Shaping a nanobody against the PH domain of opy1

The target was the pleckstrin homology (PH) domain of Schizosaccharomyces pombe opy1: RVLKSGWLIKKGHATSTKKQLWAVLRRDQLSFYKDEKEYKTKFIFPTQDISAVAYYKEKSPKTFFLYLNEKIIRLIATSNEDAEEWVHVLRSTTG

The starting nanobody was: QVQLVESGGGLVQAGDSLRLSCAASGRTSSTALMGWFRQALGKEREFVAVISLSSGNTYYTDSVKGRFTISRDNAKNTVYLQMNSLKPEDTAVYYCARLEEEPKPFAVFDEQYDYWGQGTQVTVSS

This is the structural model for those sequences.
Amino acid sequence: RVLKSGWLIKKGHATSTKKQLWAVLRRDQLSFYKDEKEYKTKFIFPTQDISAVAYYKEKSPKTFFLYLNEKIIRLIATSNEDAEEWVHVLRSTTG
Amino acid sequence: QVQLVESGGGLVQAGDSLRLSCAASGRTSSTALMGWFRQALGKEREFVAVISLSSGNTYYTDSVKGRFTISRDNAKNTVYLQMNSLKPEDTAVYYCARLEEEPKPFAVFDEQYDYWGQGTQVTVSS
């Protein structure tokens, strides 16, 4: 069962490195696809690998950070409300 | 508020060592993260190292592992970056940054940090 899905932008360090991905959260995994048809998987993470979700609404709006084992992923939602929903559901699923 | 002041930058030769200091003043907490970033001319600012003031745990970018050591002196509200075996590619303005109220074990993106110093220039000649 899908808990939440939607478009997120994964942004690297350089301003030109960003990639729009279709994210799908299930109870046991967070998957990223090229598009909403979900034919081409880019990344899959078990939800147990998500150790924390950081969100600094005022200084970095729409943006949240996933702590995944040895790395941090920077994700940009479509709105502040969307980011808050992602953060809420991710924290509920992993906490 | 918190103010951060870096010191210790300068001009050195490849292979030399240099120690940067970052003194924090103002309303500080013992649970903060303190980090170093650097920005070379014409490049994006990049993460170098971070230390948790509460746990002492550290995290480094790959290019400095084994050469740089971040450390803390909580009594002085000061963090240090010991830079050994310096290379010309380490040339940059080094910035100290502080993330108050650390809910996470480390932070590697500059937009995660609350306070920044003015930076100190490190130049490594060949």

The starting site centred on the target's strand residues Phe65, Tyr67, Ile72 and Arg74, bordered by loops carrying His13, Tyr56, Lys59 and Glu70. The nanobody reached it mainly through its third binding loop, CDR3. Numbering is sequential along each chain, not an antibody scheme. Every structure, and every verdict on binding, was computed rather than measured. Each step altered the best design so far, called the parent sequence, and swapped positions always belong to the binder.

The first step changed tyrosine 59 to aspartate, lysine 104 to leucine and tyrosine 113 to lysine. Tyr59, in CDR2, had hydrogen-bonded to the backbone of target Glu70, Lys104 had rested on target Ala52 and Tyr67, and Tyr113 had grazed target Lys59. Predicted binding dropped, and the parent stayed. No reliable pose emerged, so no single swap could be blamed.

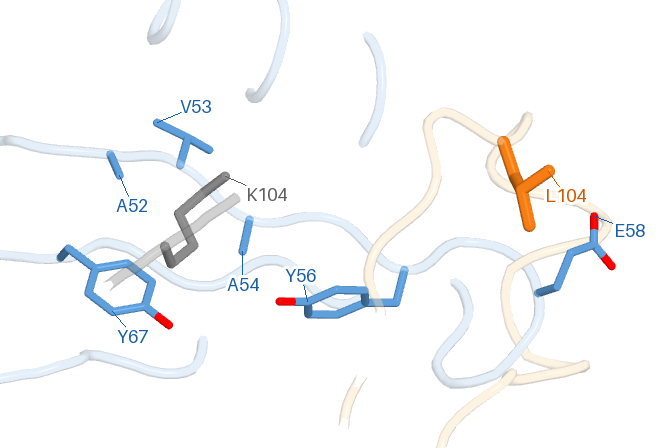
Lysine 104 to leucine, overlaid on the parent's pose near target Ala52 and Tyr67, with the old side chain gray, the new one orange and target residues blue. Here and below, any dashes link polar atoms that lie close in one sampled model; only those that persist from model to model count as bonds in the text.

Next came glutamate 101 to glycine, phenylalanine 106 to leucine and glutamine 112 to methionine. Glu101 had no lasting contact. Phe106 had lain against target Tyr67 and Ile72, its backbone bonding to Tyr67, while Gln112 had touched target Tyr56 and Phe65 and hydrogen-bonded to Lys59 and Tyr67. The combination seemed favorable to modelled binding and became the parent sequence.

Gly101 stayed clear and Leu106 only brushed Ile72, but Met112 settled against Phe65, Tyr67 and Ile72, a greasy patch plausibly suited to its flexible, nonpolar side chain. The nanobody's framework joined in too, with Glu44 forming a salt bridge to target Lys11, Glu46 bonding to Thr15 and Phe47 meeting His13. Binder Pro105 and Val108 lost their packing on Tyr67 and Ile72, respectively. Credit belonged to the swaps jointly.

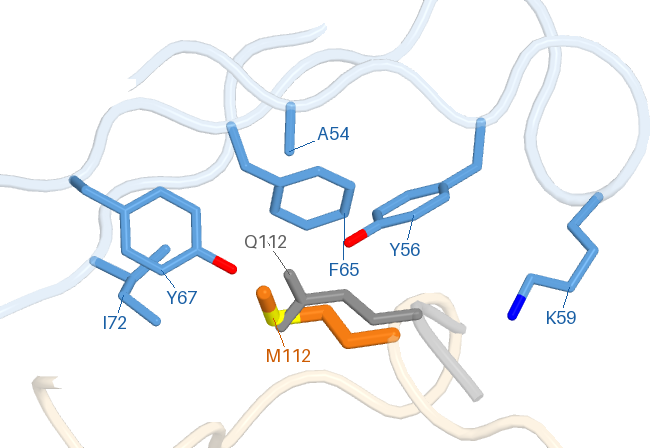
Glutamine 112 to methionine, beside target Phe65, Tyr67 and Ile72.

Valine 108 to histidine, methionine 112 to tryptophan and tyrosine 113 to glutamine followed. Val108 had leaned on target His13, Met112 had covered the greasy patch, and Tyr113 had bonded through its backbone to target Lys59. Computed binding was severely impaired, and the swaps were dropped. The complex had no dependable arrangement; tryptophan may have been too bulky, though it was not tested alone.

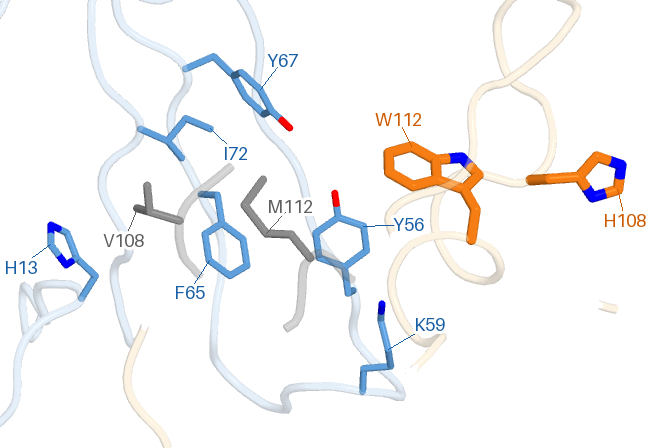
Methionine 112 to tryptophan and valine 108 to histidine, overlaid on the parent's pose near target His13, Phe65 and Tyr67.

The fourth step combined proline 105 to tyrosine, phenylalanine 109 to aspartate and glutamate 111 to tyrosine. Pro105 had sat against target Glu70, Lys71 and Ile72, and Phe109 amid Gly12, His13, Phe65, Ile72, Ile73 and Arg74. Glu111 had formed a salt bridge with Arg74, touched Phe65 and bonded to Lys59 and Ser60. According to the model, the set likely diminished binding greatly, and it was discarded. Placement became uncertain, perhaps because packing and a charge pair were disrupted together.

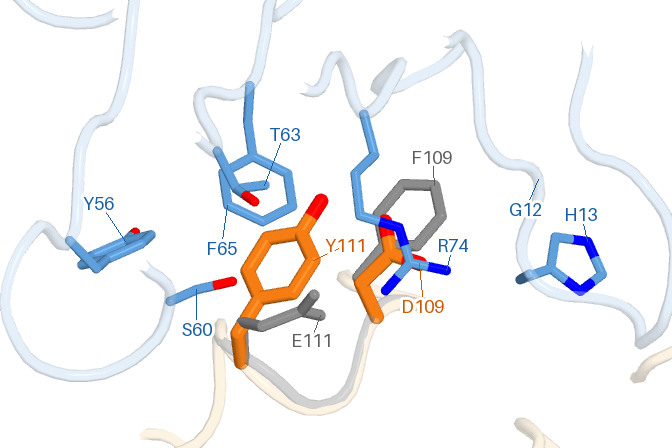
Glutamate 111 to tyrosine and phenylalanine 109 to aspartate, overlaid on the parent's pose near target His13, Phe65 and Arg74.

Aspartate 114 to asparagine altered a residue with no persistent target contact in this parent. The swap favored predicted binding and was carried forward. Asn114 made no steady contact either, and binder Glu111 let go of target Ser60, so the contacts did not explain the gain.

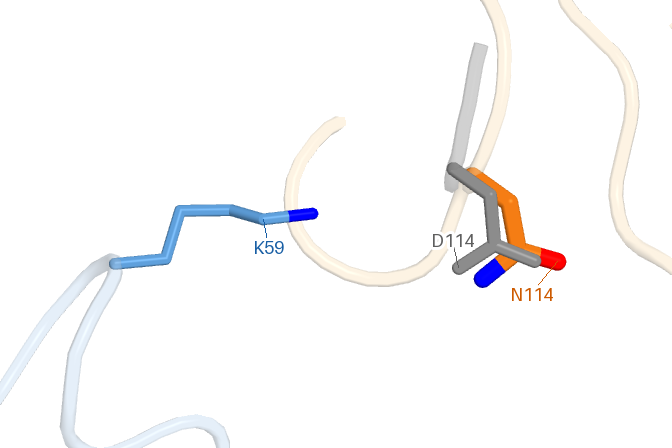
Aspartate 114 to asparagine, with target Lys59.

Aspartate 110 to asparagine was then tried, at a residue that had formed a salt bridge with target Arg74. Binding held steady in the model, and the parent was retained. Asn110 merely skimmed target Lys59 and Arg74. This bridge appeared dispensable, possibly because binder Glu111 also paired with that arginine.

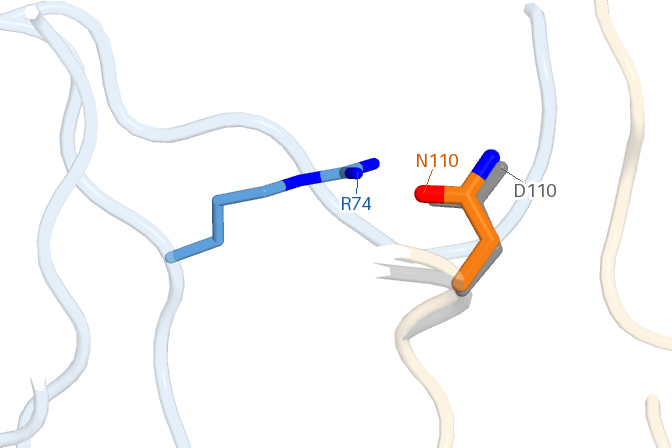
Aspartate 110 to asparagine, with target Arg74.

The following swap was glutamate 111 to phenylalanine. The glutamate had paired with target Arg74, lain against Phe65 and bonded through its backbone to Lys59. The change seemed highly unfavorable to predicted binding and was set aside. No trustworthy pose was found. A ring cannot replace a carboxylate's charge, which suggested that this pairing with Arg74 mattered, although added bulk could also have hurt.

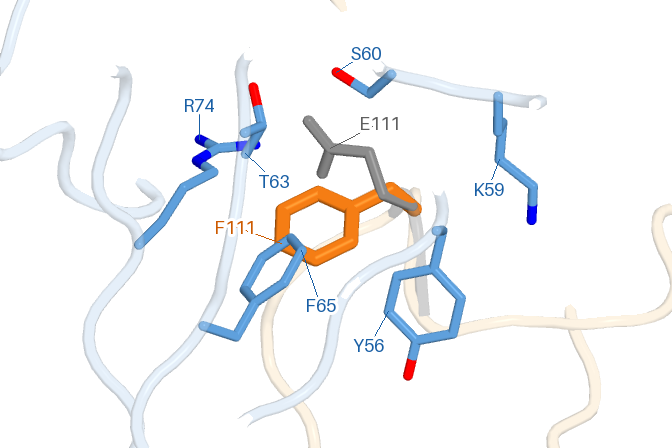
Glutamate 111 to phenylalanine, overlaid on the parent's pose near target Lys59, Phe65 and Arg74.

Alanine 107 to valine enlarged a residue that had only grazed target Ile72. Computed binding was preserved, and the parent stood. Valine made the same glancing contact, so its extra carbons apparently found little to pack against.

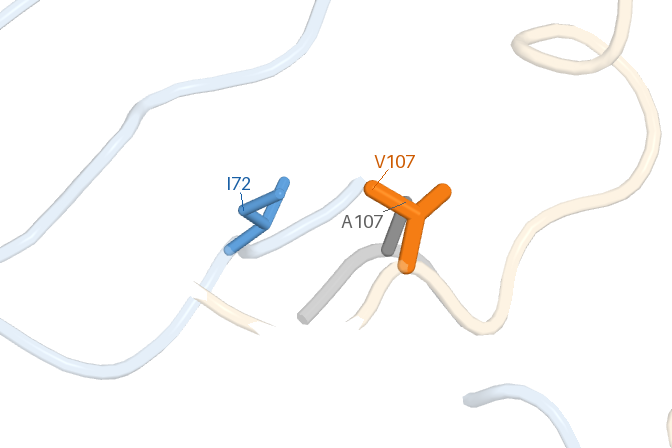
Alanine 107 to valine, with target Ile72.

Phenylalanine 109 to aspartate then returned on its own, replacing the ring lodged among target His13, Phe65, Ile72 and their neighbors. The model indicated that it likely weakened binding sharply, and it was not kept. The binder had no well-defined position. Burying a charge in largely nonpolar surroundings is costly, and this swap might alone have accounted for the fourth step.

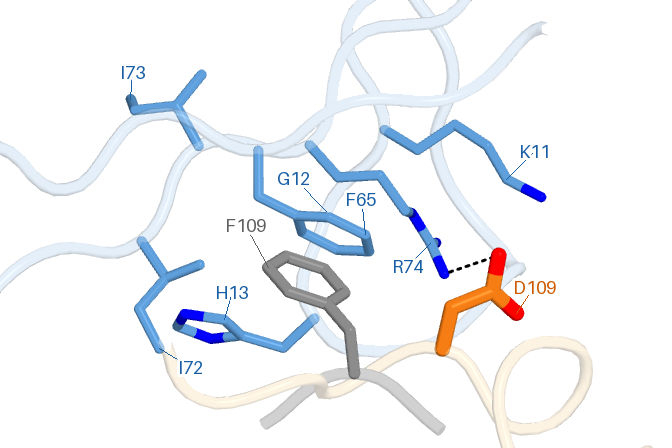
Phenylalanine 109 to aspartate, among target His13, Phe65, Ile72 and Arg74.

Phenylalanine 109 to asparagine put an uncharged amide in place of the same ring. It strongly disfavored modelled binding and was also dropped. The pose was again unresolved, implying that the lost packing mattered even without an added charge.

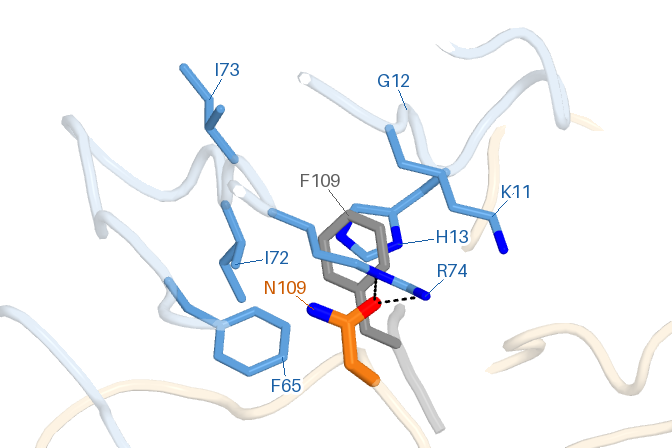
Phenylalanine 109 to asparagine, among target His13, Phe65, Ile72 and Arg74.

The next step brought together lysine 104 to glutamine, valine 108 to leucine and phenylalanine 109 to tryptophan. Lys104 had just reached target Tyr67, Val108 had rested on His13, and Phe109 had occupied its usual niche. Predicted binding fell steeply, leaving the parent in place. No convincing complex formed. The larger ring may not have fitted, but the accompanying swaps left that open.

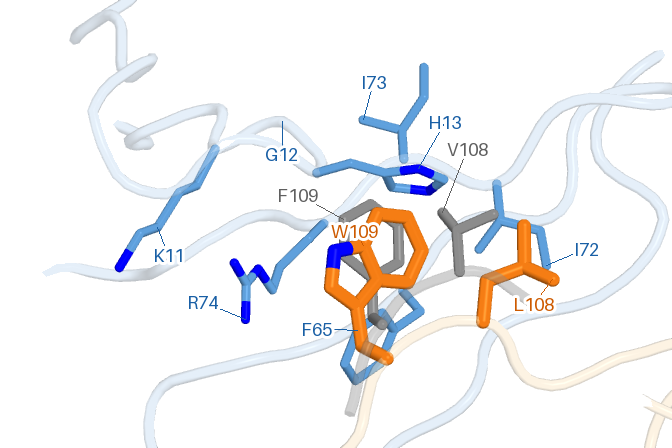
Phenylalanine 109 to tryptophan and valine 108 to leucine, near target His13, Phe65 and Ile72.

Leucine 106 to valine shortened a side chain that had brushed target Ile72. This appeared very unfavorable to computed binding and was rejected. Valine brushed Ile72 just as leucine had, so the contacts offered no explanation. Branching close to the backbone might have altered the loop's shape.

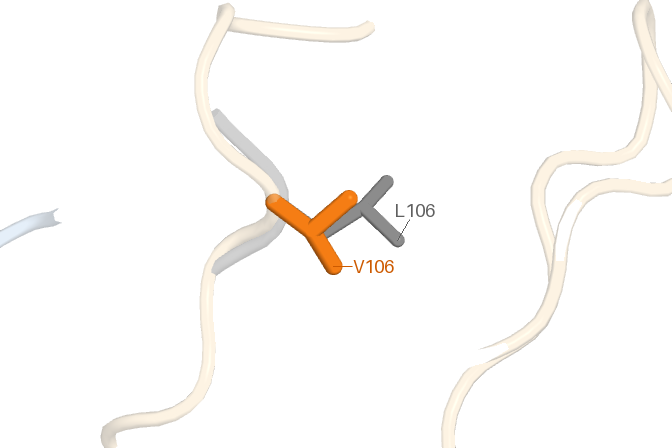
Leucine 106 to valine, with no target residue close enough to be drawn.

Phenylalanine 109 to serine placed a small hydroxyl group where the ring had packed against target His13, Phe65 and Ile72. Predicted binding was heavily impaired, and the parent remained. The model could not settle on a pose. Like aspartate and asparagine, serine was probably too small and polar to fill the space.

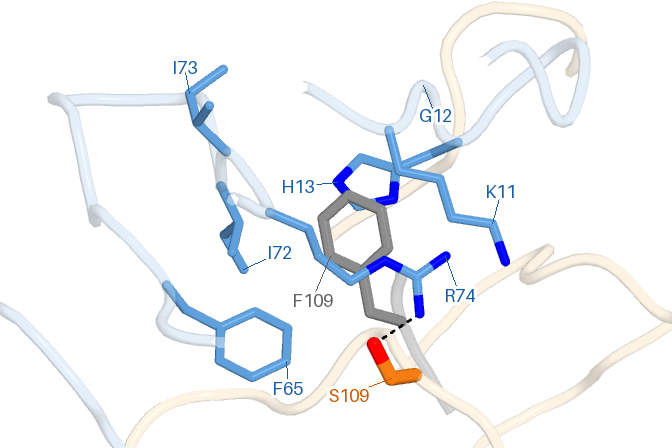
Phenylalanine 109 to serine, among target His13, Phe65, Ile72 and Arg74.

Another step joined glutamate 102 to aspartate, valine 108 to tyrosine and aspartate 110 to asparagine. Glu102 had no regular partner, Val108 had touched target His13, and Asp110 had paired with Arg74. By the model's account, these swaps likely enhanced binding, and they entered the parent sequence.

Tyr108 packed on both His13 and Ile72 and hydrogen-bonded to the Ile72 backbone, something valine's side chain cannot do. Asp102 stayed clear and Asn110 barely reached Arg74, while binder Pro103 and Phe109 lost packing on target Tyr67 and Ile73, respectively. Since Asn110 alone had been neutral, Tyr108 was a plausible contributor, but its effect was never isolated.

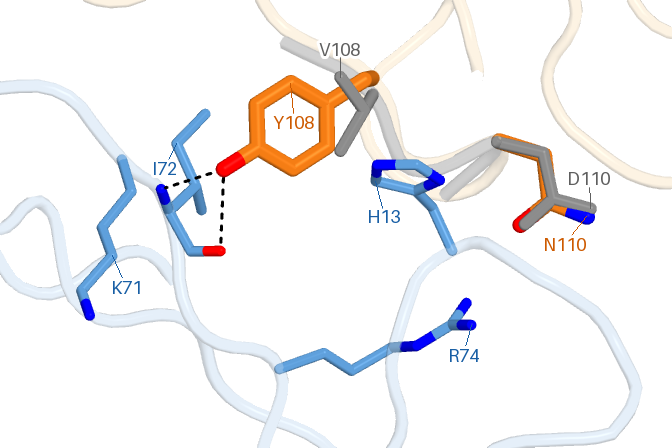
Valine 108 to tyrosine and aspartate 110 to asparagine, near target His13, Ile72 and Arg74.

Proline 103 to leucine, phenylalanine 109 to leucine and tyrosine 113 to lysine came next. Pro103 had skimmed target Tyr67, Phe109 had still sat among His13, Phe65 and Ile72, and the Tyr113 backbone had bonded to Lys59. The set markedly disfavored predicted binding and was abandoned. Without a credible pose the cause was unclear; leucine may have underfilled the ring's space, or the new lysine may have repelled target Lys59.

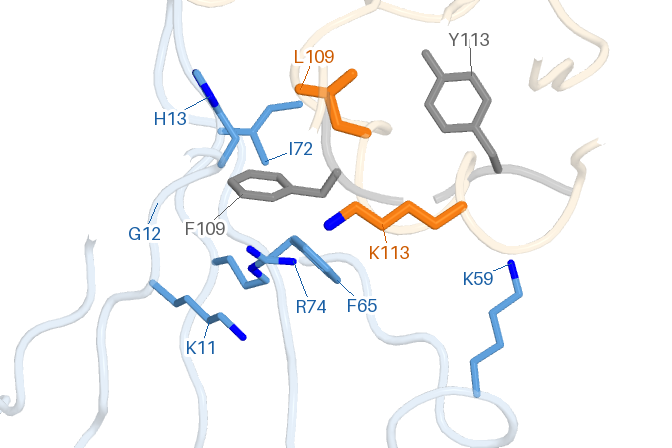
Phenylalanine 109 to leucine and tyrosine 113 to lysine, overlaid on the parent's pose near target His13, Lys59 and Phe65.

Proline 105 to threonine was tried with leucine 106 to tyrosine and tyrosine 113 to leucine. Pro105 had nestled against target Tyr67, Glu70, Lys71 and Ile72, Leu106 had grazed Ile72, and Tyr113 had kept its backbone bond to Lys59. Modelled binding dropped sharply, and the parent was unchanged. The docking was indeterminate. Losing proline's rigidity could have loosened the loop, though either other swap might have been responsible.

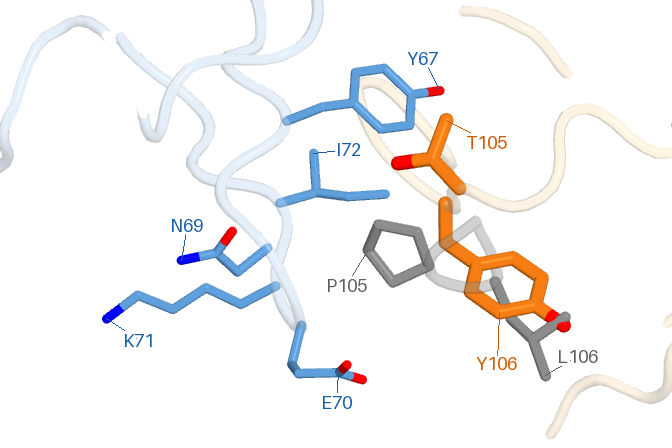
Proline 105 to threonine and leucine 106 to tyrosine, overlaid on the parent's pose near target Tyr67, Glu70 and Ile72.

The best design overall carried Gly101, Asp102, Leu106, Tyr108, Asn110, Met112 and Asn114. It was predicted to bind far better than the start, with a confidently modelled interface: QVQLVESGGGLVQAGDSLRLSCAASGRTSSTALMGWFRQALGKEREFVAVISLSSGNTYYTDSVKGRFTISRDNAKNTVYLQMNSLKPEDTAVYYCARLEGDPKPLAYFNEMYNYWGQGTQVTVSS

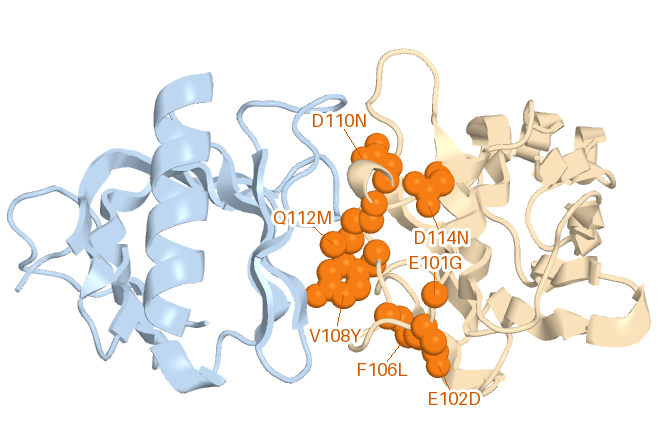
The whole final complex, with the target pale blue, the binder pale orange and side chains that differ from the start as orange spheres.

For this target, the predictions favored a CDR3 that covered the nonpolar patch and met the charge beside it. The clearest preferences were for binder Phe109, packed among target His13, Phe65 and Ile72, and binder Glu111, paired with target Arg74. With less direct evidence, they favored a flexible nonpolar Met112 over target Tyr56, Phe65, Tyr67 and Ile72, an aromatic Tyr108 bonding to the Ile72 backbone, and a rigid Pro105 beside it. Binder Tyr113 held target Lys59 through its backbone, while binder Glu44, Glu46, Phe47 and Tyr59 engaged the target stretch from Lys11 to Thr15.

The predictions argued against small polar or acidic residues at binder position 109, phenylalanine at 111 and valine at 106. They tolerated valine at 107, did not require a charge at 110, and preferred asparagine to aspartate at 114.